Side-chain replacements in a minibinder against a Burkholderiales thioesterase

The target is a thioesterase from Burkholderiales, or possibly one domain of it.

Target sequence: MAESAQLDYVIRTGLMRDMLSRGYSFVNTSQLVRFARPVRLFSRVAVASQVIYADDKCAYFHHVFTVGTLLHAEVFVKMKFKKGRLTIAPSQLLGSFAGPKPALLQHWDDTLAAAPQDLHA

Starting binder, 67 residues: MNENEPTITAYAFEFDGVKLPVYVVRTGDRTEYIVEQKEGAEEVPSDDEEERERAEEAARFVYELFL

Predicted complex (target, then binder):
Amino acid sequence: MAESAQLDYVIRTGLMRDMLSRGYSFVNTSQLVRFARPVRLFSRVAVASQVIYADDKCAYFHHVFTVGTLLHAEVFVKMKFKKGRLTIAPSQLLGSFAGPKPALLQHWDDTLAAAPQDLHA
Amino acid sequence: MNENEPTITAYAFEFDGVKLPVYVVRTGDRTEYIVEQKEGAEEVPSDDEEERERAEEAARFVYELFL
């Protein structure tokens, strides 16, 4: 069974496993994708993952996908932490992040607020 | 300042019953794909097949690896 990049990240960080055991859950709400090279799901892909920001509403993850030494894709994931129906402030669990919110993440939010309502089929 | 305003084109894809809106955001030479999980968006015909194919690739990438 193939593992997903997010599943691999959760397994490798004991924090996420520990939080699951305490009754927390995680919900991906949005993903922002950049391709440096065409995406192929048939290759052996290395994934480097890290948390790059968190505030009282969301945590932001950055995943970098490489094949050999070549960058293929980056995926940014906006994730909410929940316990039952409560949204839990990720910054309280992940610690403080120094400095202002990265501009990419702010542009991401602004883009969604301006997005067209009609979708092309 | 930002002289190149981004353009946003929205598509709808579905994989195994999961609907994924994809927003293609173009800023100058950069193209980014924002894949959301939401329902209820209306669909309209597309006349840009190449862009649609790239957006579908992004949606499938997210679906296979993160969903």
């Amino acid at each position: 069974m193939a593992e997903s990049a997010q599943l691999d990240y959760v397994i490798r960080t004991g924090l996420m496993r520990d939080m699951l055991s305490r009754g927390y859950s995680f919900v991906n709400t949005s993903q922002l994708v950049r391709f440096a090279r065409p995406v192929r799901l048939f290759s052996r892909v290395a994934v480097a993952s890290q948390v790059i920001y968190a505030d009282d509403k969301c945590a932001y993850f950055h995943h970098v996908f490489t094949v050999g030494t070549l960058l293929h894709a980056e995926v940014f994931v906006k994730m909410k932490f929940k316990k039952g129906r409560l949204t839990i402030a990720p910054s309280q669990l992940l610690g403080s992040f120094a400095g202002p919110k990265p501009a990419l993440l702010q542009h991401w939010d602004d883009t969604l607020a301006a997005a067209p309502q009609d979708l092309h089929a | 300042m930002n002289e190149n305003e981004p353009t946003i084109t929205a598509y709808a894809f579905e994989f195994d019953g999961v609907k994924l809106p994809v927003y293609v955001v173009r800023t100058g030479d950069r193209t980014e794909y924002i894949v959301e999980q939401k329902e209820g968006a209306e669909e309209v015909p597309s006349d840009d097949e190449e862009e649609r194919e790239r957006a579908e690739e992004a949606a499938r990438f997210v679906y296979e690896l993160f969903l």

The site comprises a target strand running from N28 to F35, a helix bearing W108, T111 and L112, and the loop after it. The binder's third strand pairs with the target strand through backbone hydrogen bonds, with the binder's helix alongside. All structures and binding effects here are computed, not measured. Each design modifies the reference, meaning the best binder so far, and is compared with it.

1. A58V+L65F is predicted to be harmless, with no real gain. In the binder's helix, V58 adds target V33 to the alanine's contact with target F35, while the new phenylalanine reaches target V39 as well as L41 and F65. Binder A10 loses its hydrogen bonds to target H120, which may offset the extra packing. The starting binder remains the reference.

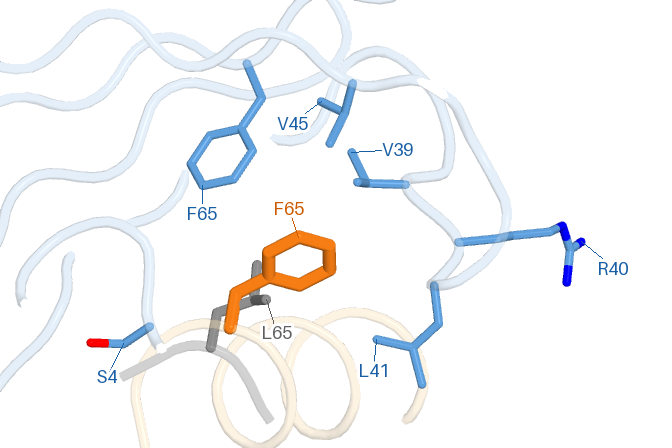
L65F near target V39, L41 and F65, with the old side chain gray, the new one orange and target residues blue. Throughout, dashed lines are the polar contacts of just the one model drawn; the description keeps to bonds found in a majority of the models.

2. Q37R+L65I leaves the modelled interaction about as strong as before. Binder loop position 37 only grazes target N28 and T29 with either side chain. I65 stays against target F65 and trades target L41 for L7, one nonpolar neighbor for another. Neither replacement is kept.

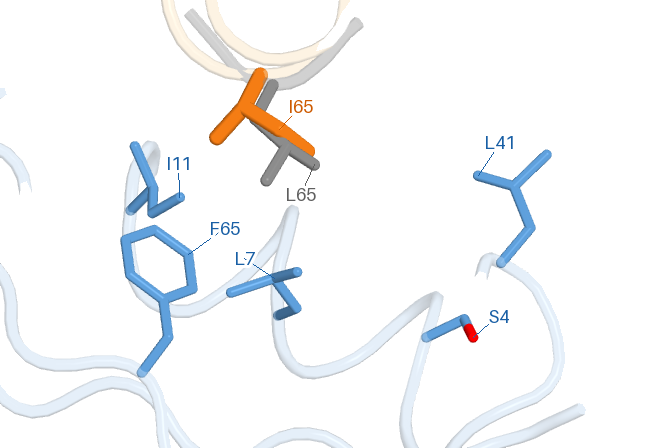
L65I with target L7, L41 and F65.

3. I8M+A12S comes out level in the prediction and is set aside. On the binder's first strand, I8 lies against target T111 and A114 to P116, whereas methionine retains only A115. S12 gives up the alanine's contacts with target L119 and H120. That these losses cost so little suggests this edge of the interface is loosely held.

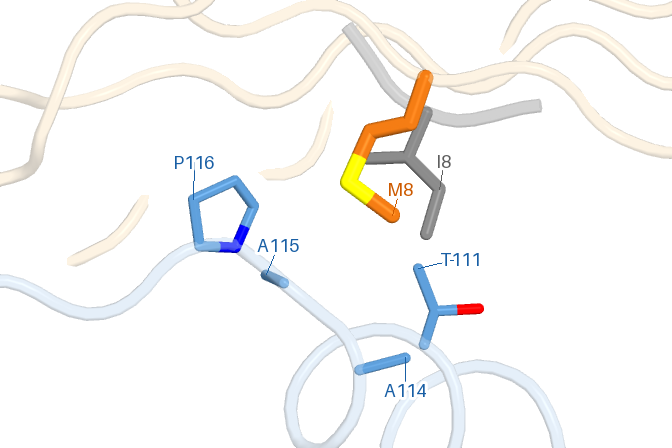
I8M beside target T111, A114, A115 and P116.

4. E42M+E57A is predicted to improve binding and becomes the reference. The pose shifts: binder loop position 42 loses its backbone hydrogen bond with target L119 and merely brushes Q117, and binder A10 releases target L119 and H120. In the helix, A57 lightly touches target F35, where the glutamate had no steady partner. Removing acidic side chains may help, but the contacts do not explain the gain.

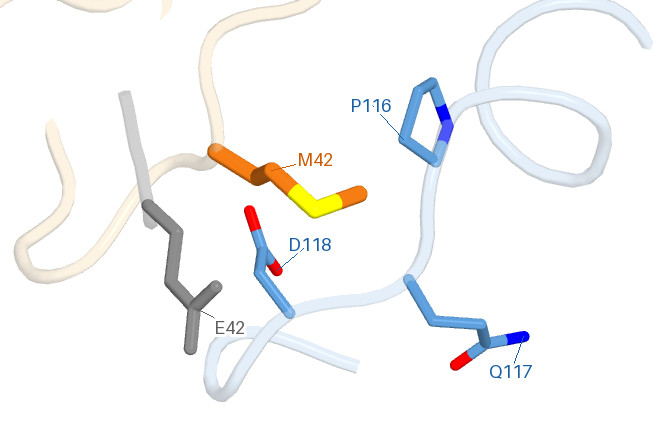
E42M near target P116, Q117 and D118.

5. A57N+L67V makes no appreciable difference to predicted binding and is not retained. Binder position 57 loses its faint contact with target F35, and the terminal position 67 no longer skims target N28 and Q31. Both contacts appear dispensable.

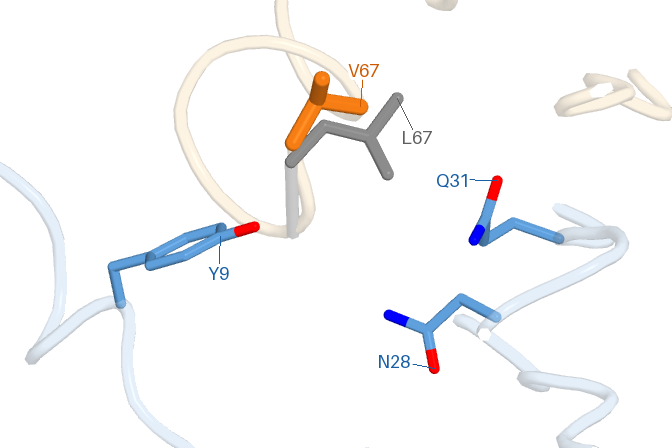
L67V with target Y9, N28 and Q31.

6. With E32S+A41P, the modelled interaction gets weaker. E32, on the binder's pairing strand, rests against target L32 and forms a salt bridge with target R34; serine offers the arginine only a neutral hydrogen bond. P41 gains loop contact with target L119, but binder I34 loses target L112. The missing charge pair is a plausible cause, though the proline may contribute.

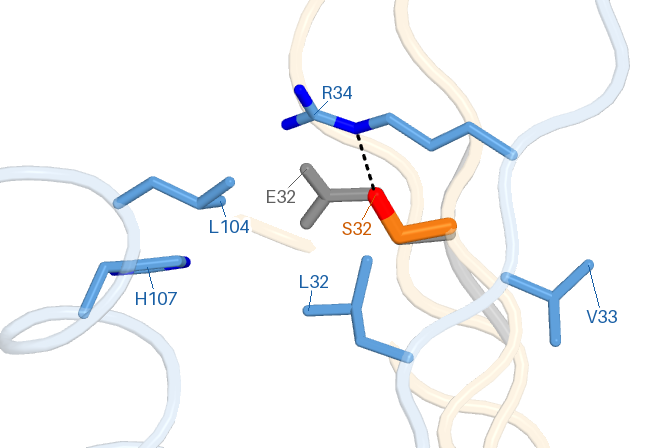
E32S beside target L32 and R34.

7. I34L+A41S comes out behind in the prediction. Binder I34 fits among target L32, W108, T111 and L112, bridging strand and helix. Leucine, which branches farther from the backbone, misses T111. Binder position 41 has no steady contact before or after, so a poorer fit at 34 is the likelier explanation.

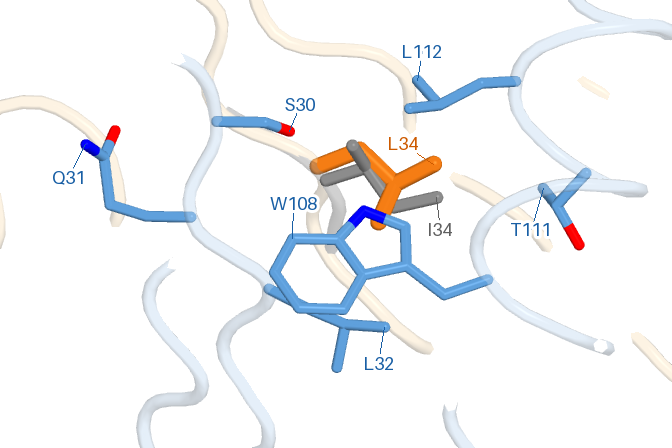
I34L among target L32, W108, T111 and L112.

8. A58N+L67I is predicted to impair binding severely. Binder position 58 moves from target F35 to V33, binder Y33 also loses target F35, and I67 makes no lasting contact. Since the designs with V58 and V67 were tolerated, I suspect the polar amide, which is hard to satisfy against a nonpolar patch.

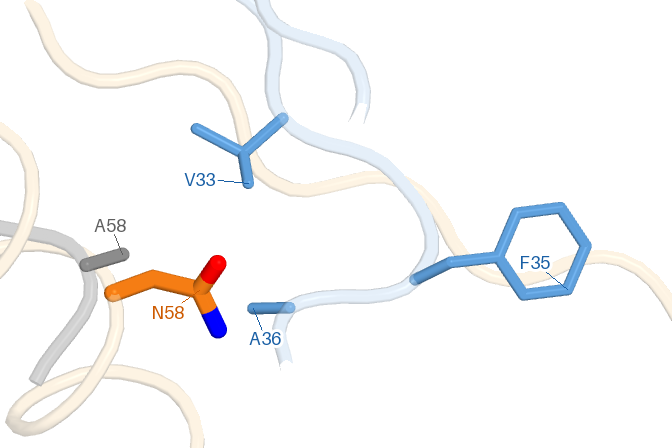
A58N next to target V33 and F35.

9. E32D+K38M falls far behind in the prediction. The shorter D32 preserves both the contact with target L32 and the salt bridge to target R34. In the binder's loop, M38 lies against target H120 but cannot reproduce the lysine's salt bridge with target D118. That is the more visible loss, although the pair does not isolate it.

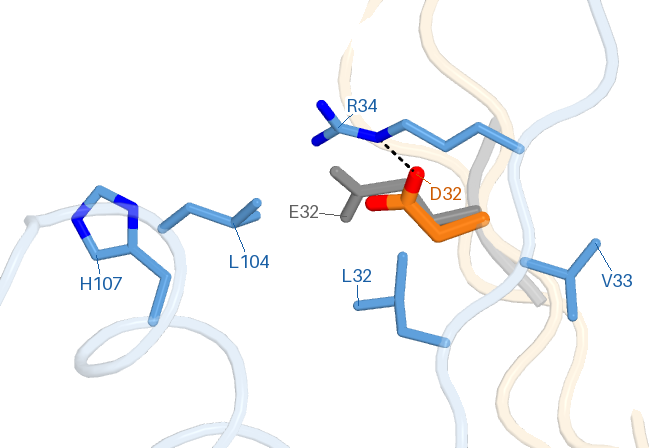
E32D with target L32 and R34.

10. Y33R+E64D is predicted to be very harmful, and the binder can no longer be placed reliably. In the reference, binder Y33 makes backbone hydrogen bonding with target V33 and covers target V33 and F35, while helix residue E64 has no steady partner. A charged side chain probably suits that patch poorly, but aspartate could also destabilize the binder's helix.

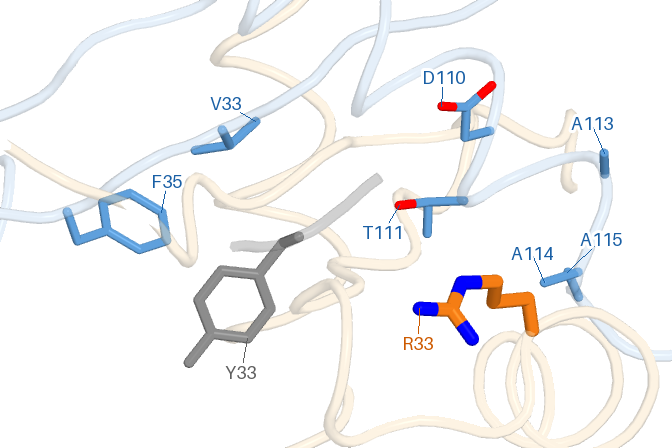
Y33R, with the variant laid onto the earlier design's pose, near target V33 and F35.

11. E32I+E64R weakens the modelled interaction. Binder I32 still touches target L32 and R34 but cannot form a salt bridge, and binder E36 loses its hydrogen bond to target S30. Position 64 remains out of steady contact. As with serine, the result is consistent with a preference for an acid at binder position 32.

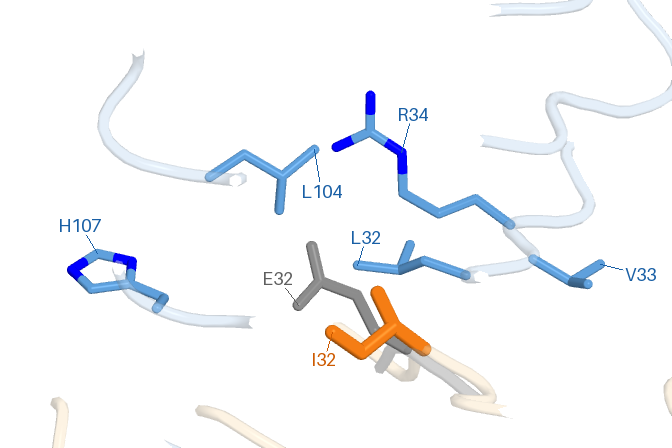
E32I against target L32 and R34.

12. L65F+F66I is predicted to be harmful. Just past the binder's helix, F66 spreads across target H63, F65, V75 and V77; isoleucine keeps only F65 and V75, and the hydrogen bond to target N28 goes too. Binder position 65 loses target L7. L65F was tolerated in design 1, albeit in another background, so suspicion falls mainly on removing the ring at 66.

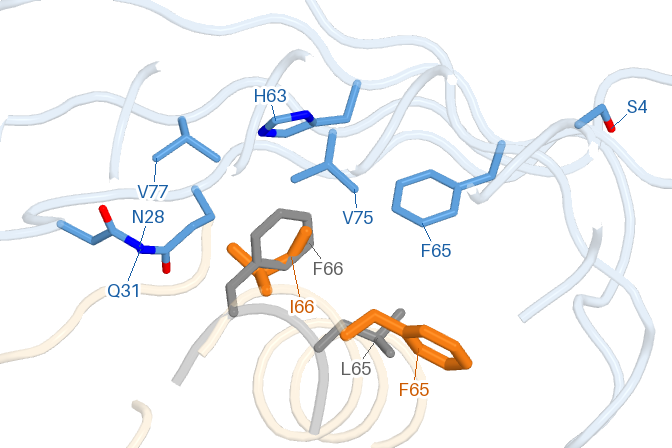
F66I and L65F near target N28, H63, F65, V75 and V77.

13. For D29G+E32V, predicted binding declines. Binder loop position 29 has no steady target contact in either form. V32 retains the packing against target L32 and R34 without the salt bridge, while binder V25 and E36 lose target T111 and S30, respectively. Nonpolar contact again seems a poor substitute for the charge, though glycine may also loosen the loop.

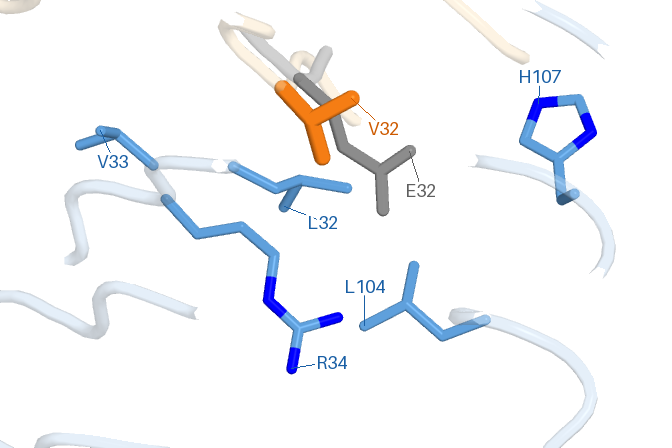
E32V beside target L32 and R34.

14. I8R+E64D is predicted to impair binding greatly, with the binder adopting a different pose. Binder I8 had rested against target P116; arginine finds no steady partner, and D64 now touches target A5. Methionine at 8 was tolerated, so charge may be the difficulty, but E64D also accompanied the large loss in design 10.

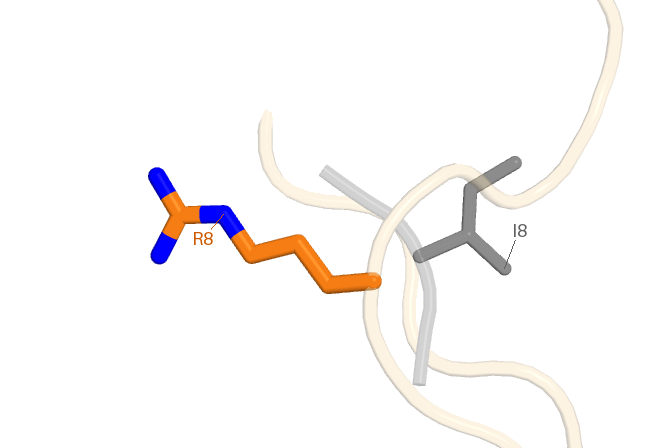
I8R, with the old binder laid onto the new pose and no target residue close enough to be drawn.

15. V62Y+L65S comes out ahead in the prediction and takes over as the reference. In the binder's helix, V62 reached only target Q31, whereas tyrosine extends along target N28 to Q31 and hydrogen-bonds to the N28 backbone. S65 exchanges packing against target L7 and F65 for a hydrogen bond to target Q31. The pose shifts, bringing binder R54 onto target F35. Both hydroxyl-bearing side chains plausibly suit this polar stretch, and their contributions cannot be separated.

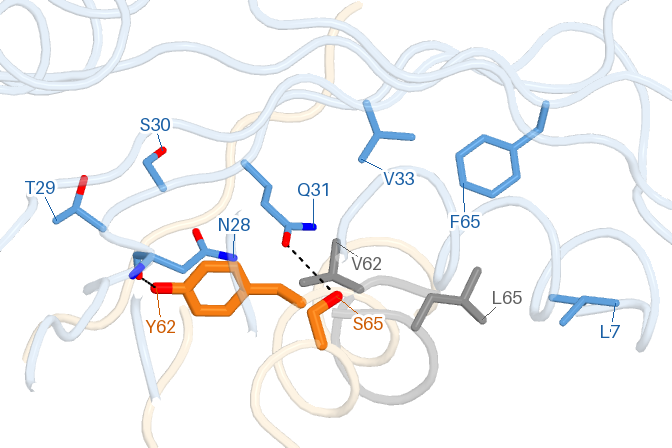
V62Y and L65S with target L7, N28, T29, S30, Q31 and F65.

16. Under E32D+Q37L, the modelled interaction gets weaker. Binder D32 maintains the salt bridge to target R34, and L37 grazes target T29 just as the glutamine did. Binder V44 loses target P116, but the contacts at the replaced positions offer no clear explanation.

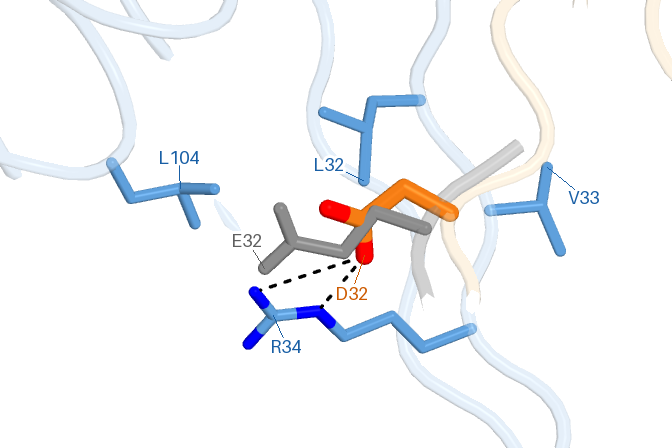
E32D alongside target L32 and R34.

17. T27R+E32D is predicted to be helpful, and both replacements are kept. On the binder's second strand, R27 reaches target H107, where threonine had no steady contact, while D32 keeps the salt bridge to target R34. Binder Y23 and K38 gain contacts with target T111 and Q117, respectively. Because the other designs containing E32D fell behind, the arginine's reach is the likelier benefit, perhaps working together with the aspartate.

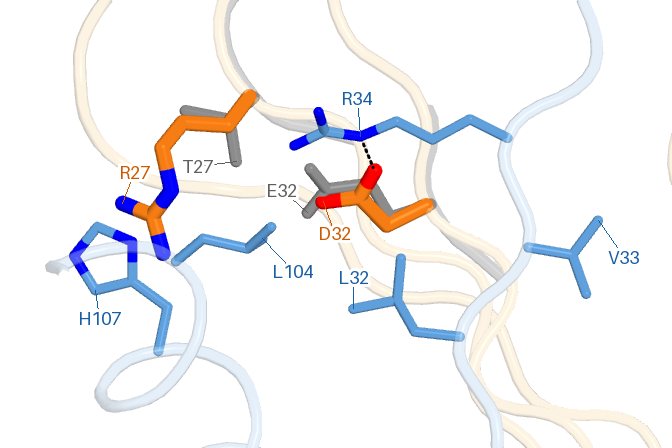
E32D and T27R near target L32, R34 and H107.

Design 17 is the best overall, carrying T27R+E32D+E42M+E57A+V62Y+L65S. It comes out far ahead of the starting binder in the prediction, with a confidently modelled interface.

Final binder: MNENEPTITAYAFEFDGVKLPVYVVRRGDRTDYIVEQKEGAMEVPSDDEEERERAEAAARFYYESFL

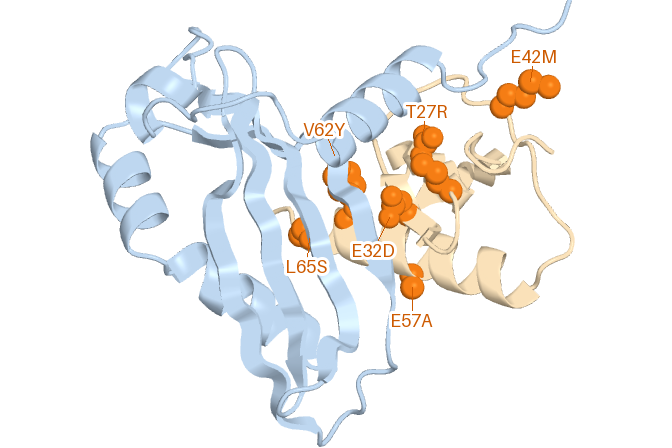
The final complex, with the target pale blue, the binder pale orange and side chains that differ from the start as orange spheres.

The predictions favor a binder whose residues 33 and 35 pair through their backbones with target V33 and Q31. Along that strand they favor an acid at 32 facing target R34, tyrosine at 33 over target F35, and isoleucine at 34 against target L32, W108, T111 and L112. The binder's helix and tail do best with a small nonpolar residue at 58, aromatics at 61 and 66, and tyrosine at 62 along the polar target strand, accompanied by serine at 65. Binder Y23 and R27 extend the interface along the target helix, while K38 and M42 meet the loop beyond.

The predictions argue against a neutral residue at binder position 32, leucine at 34, asparagine at 58, arginine at 8 or 33, methionine at 38, aspartate at 64 and loss of the ring at 66. Every design changes a pair of residues, so each of these preferences is an inference.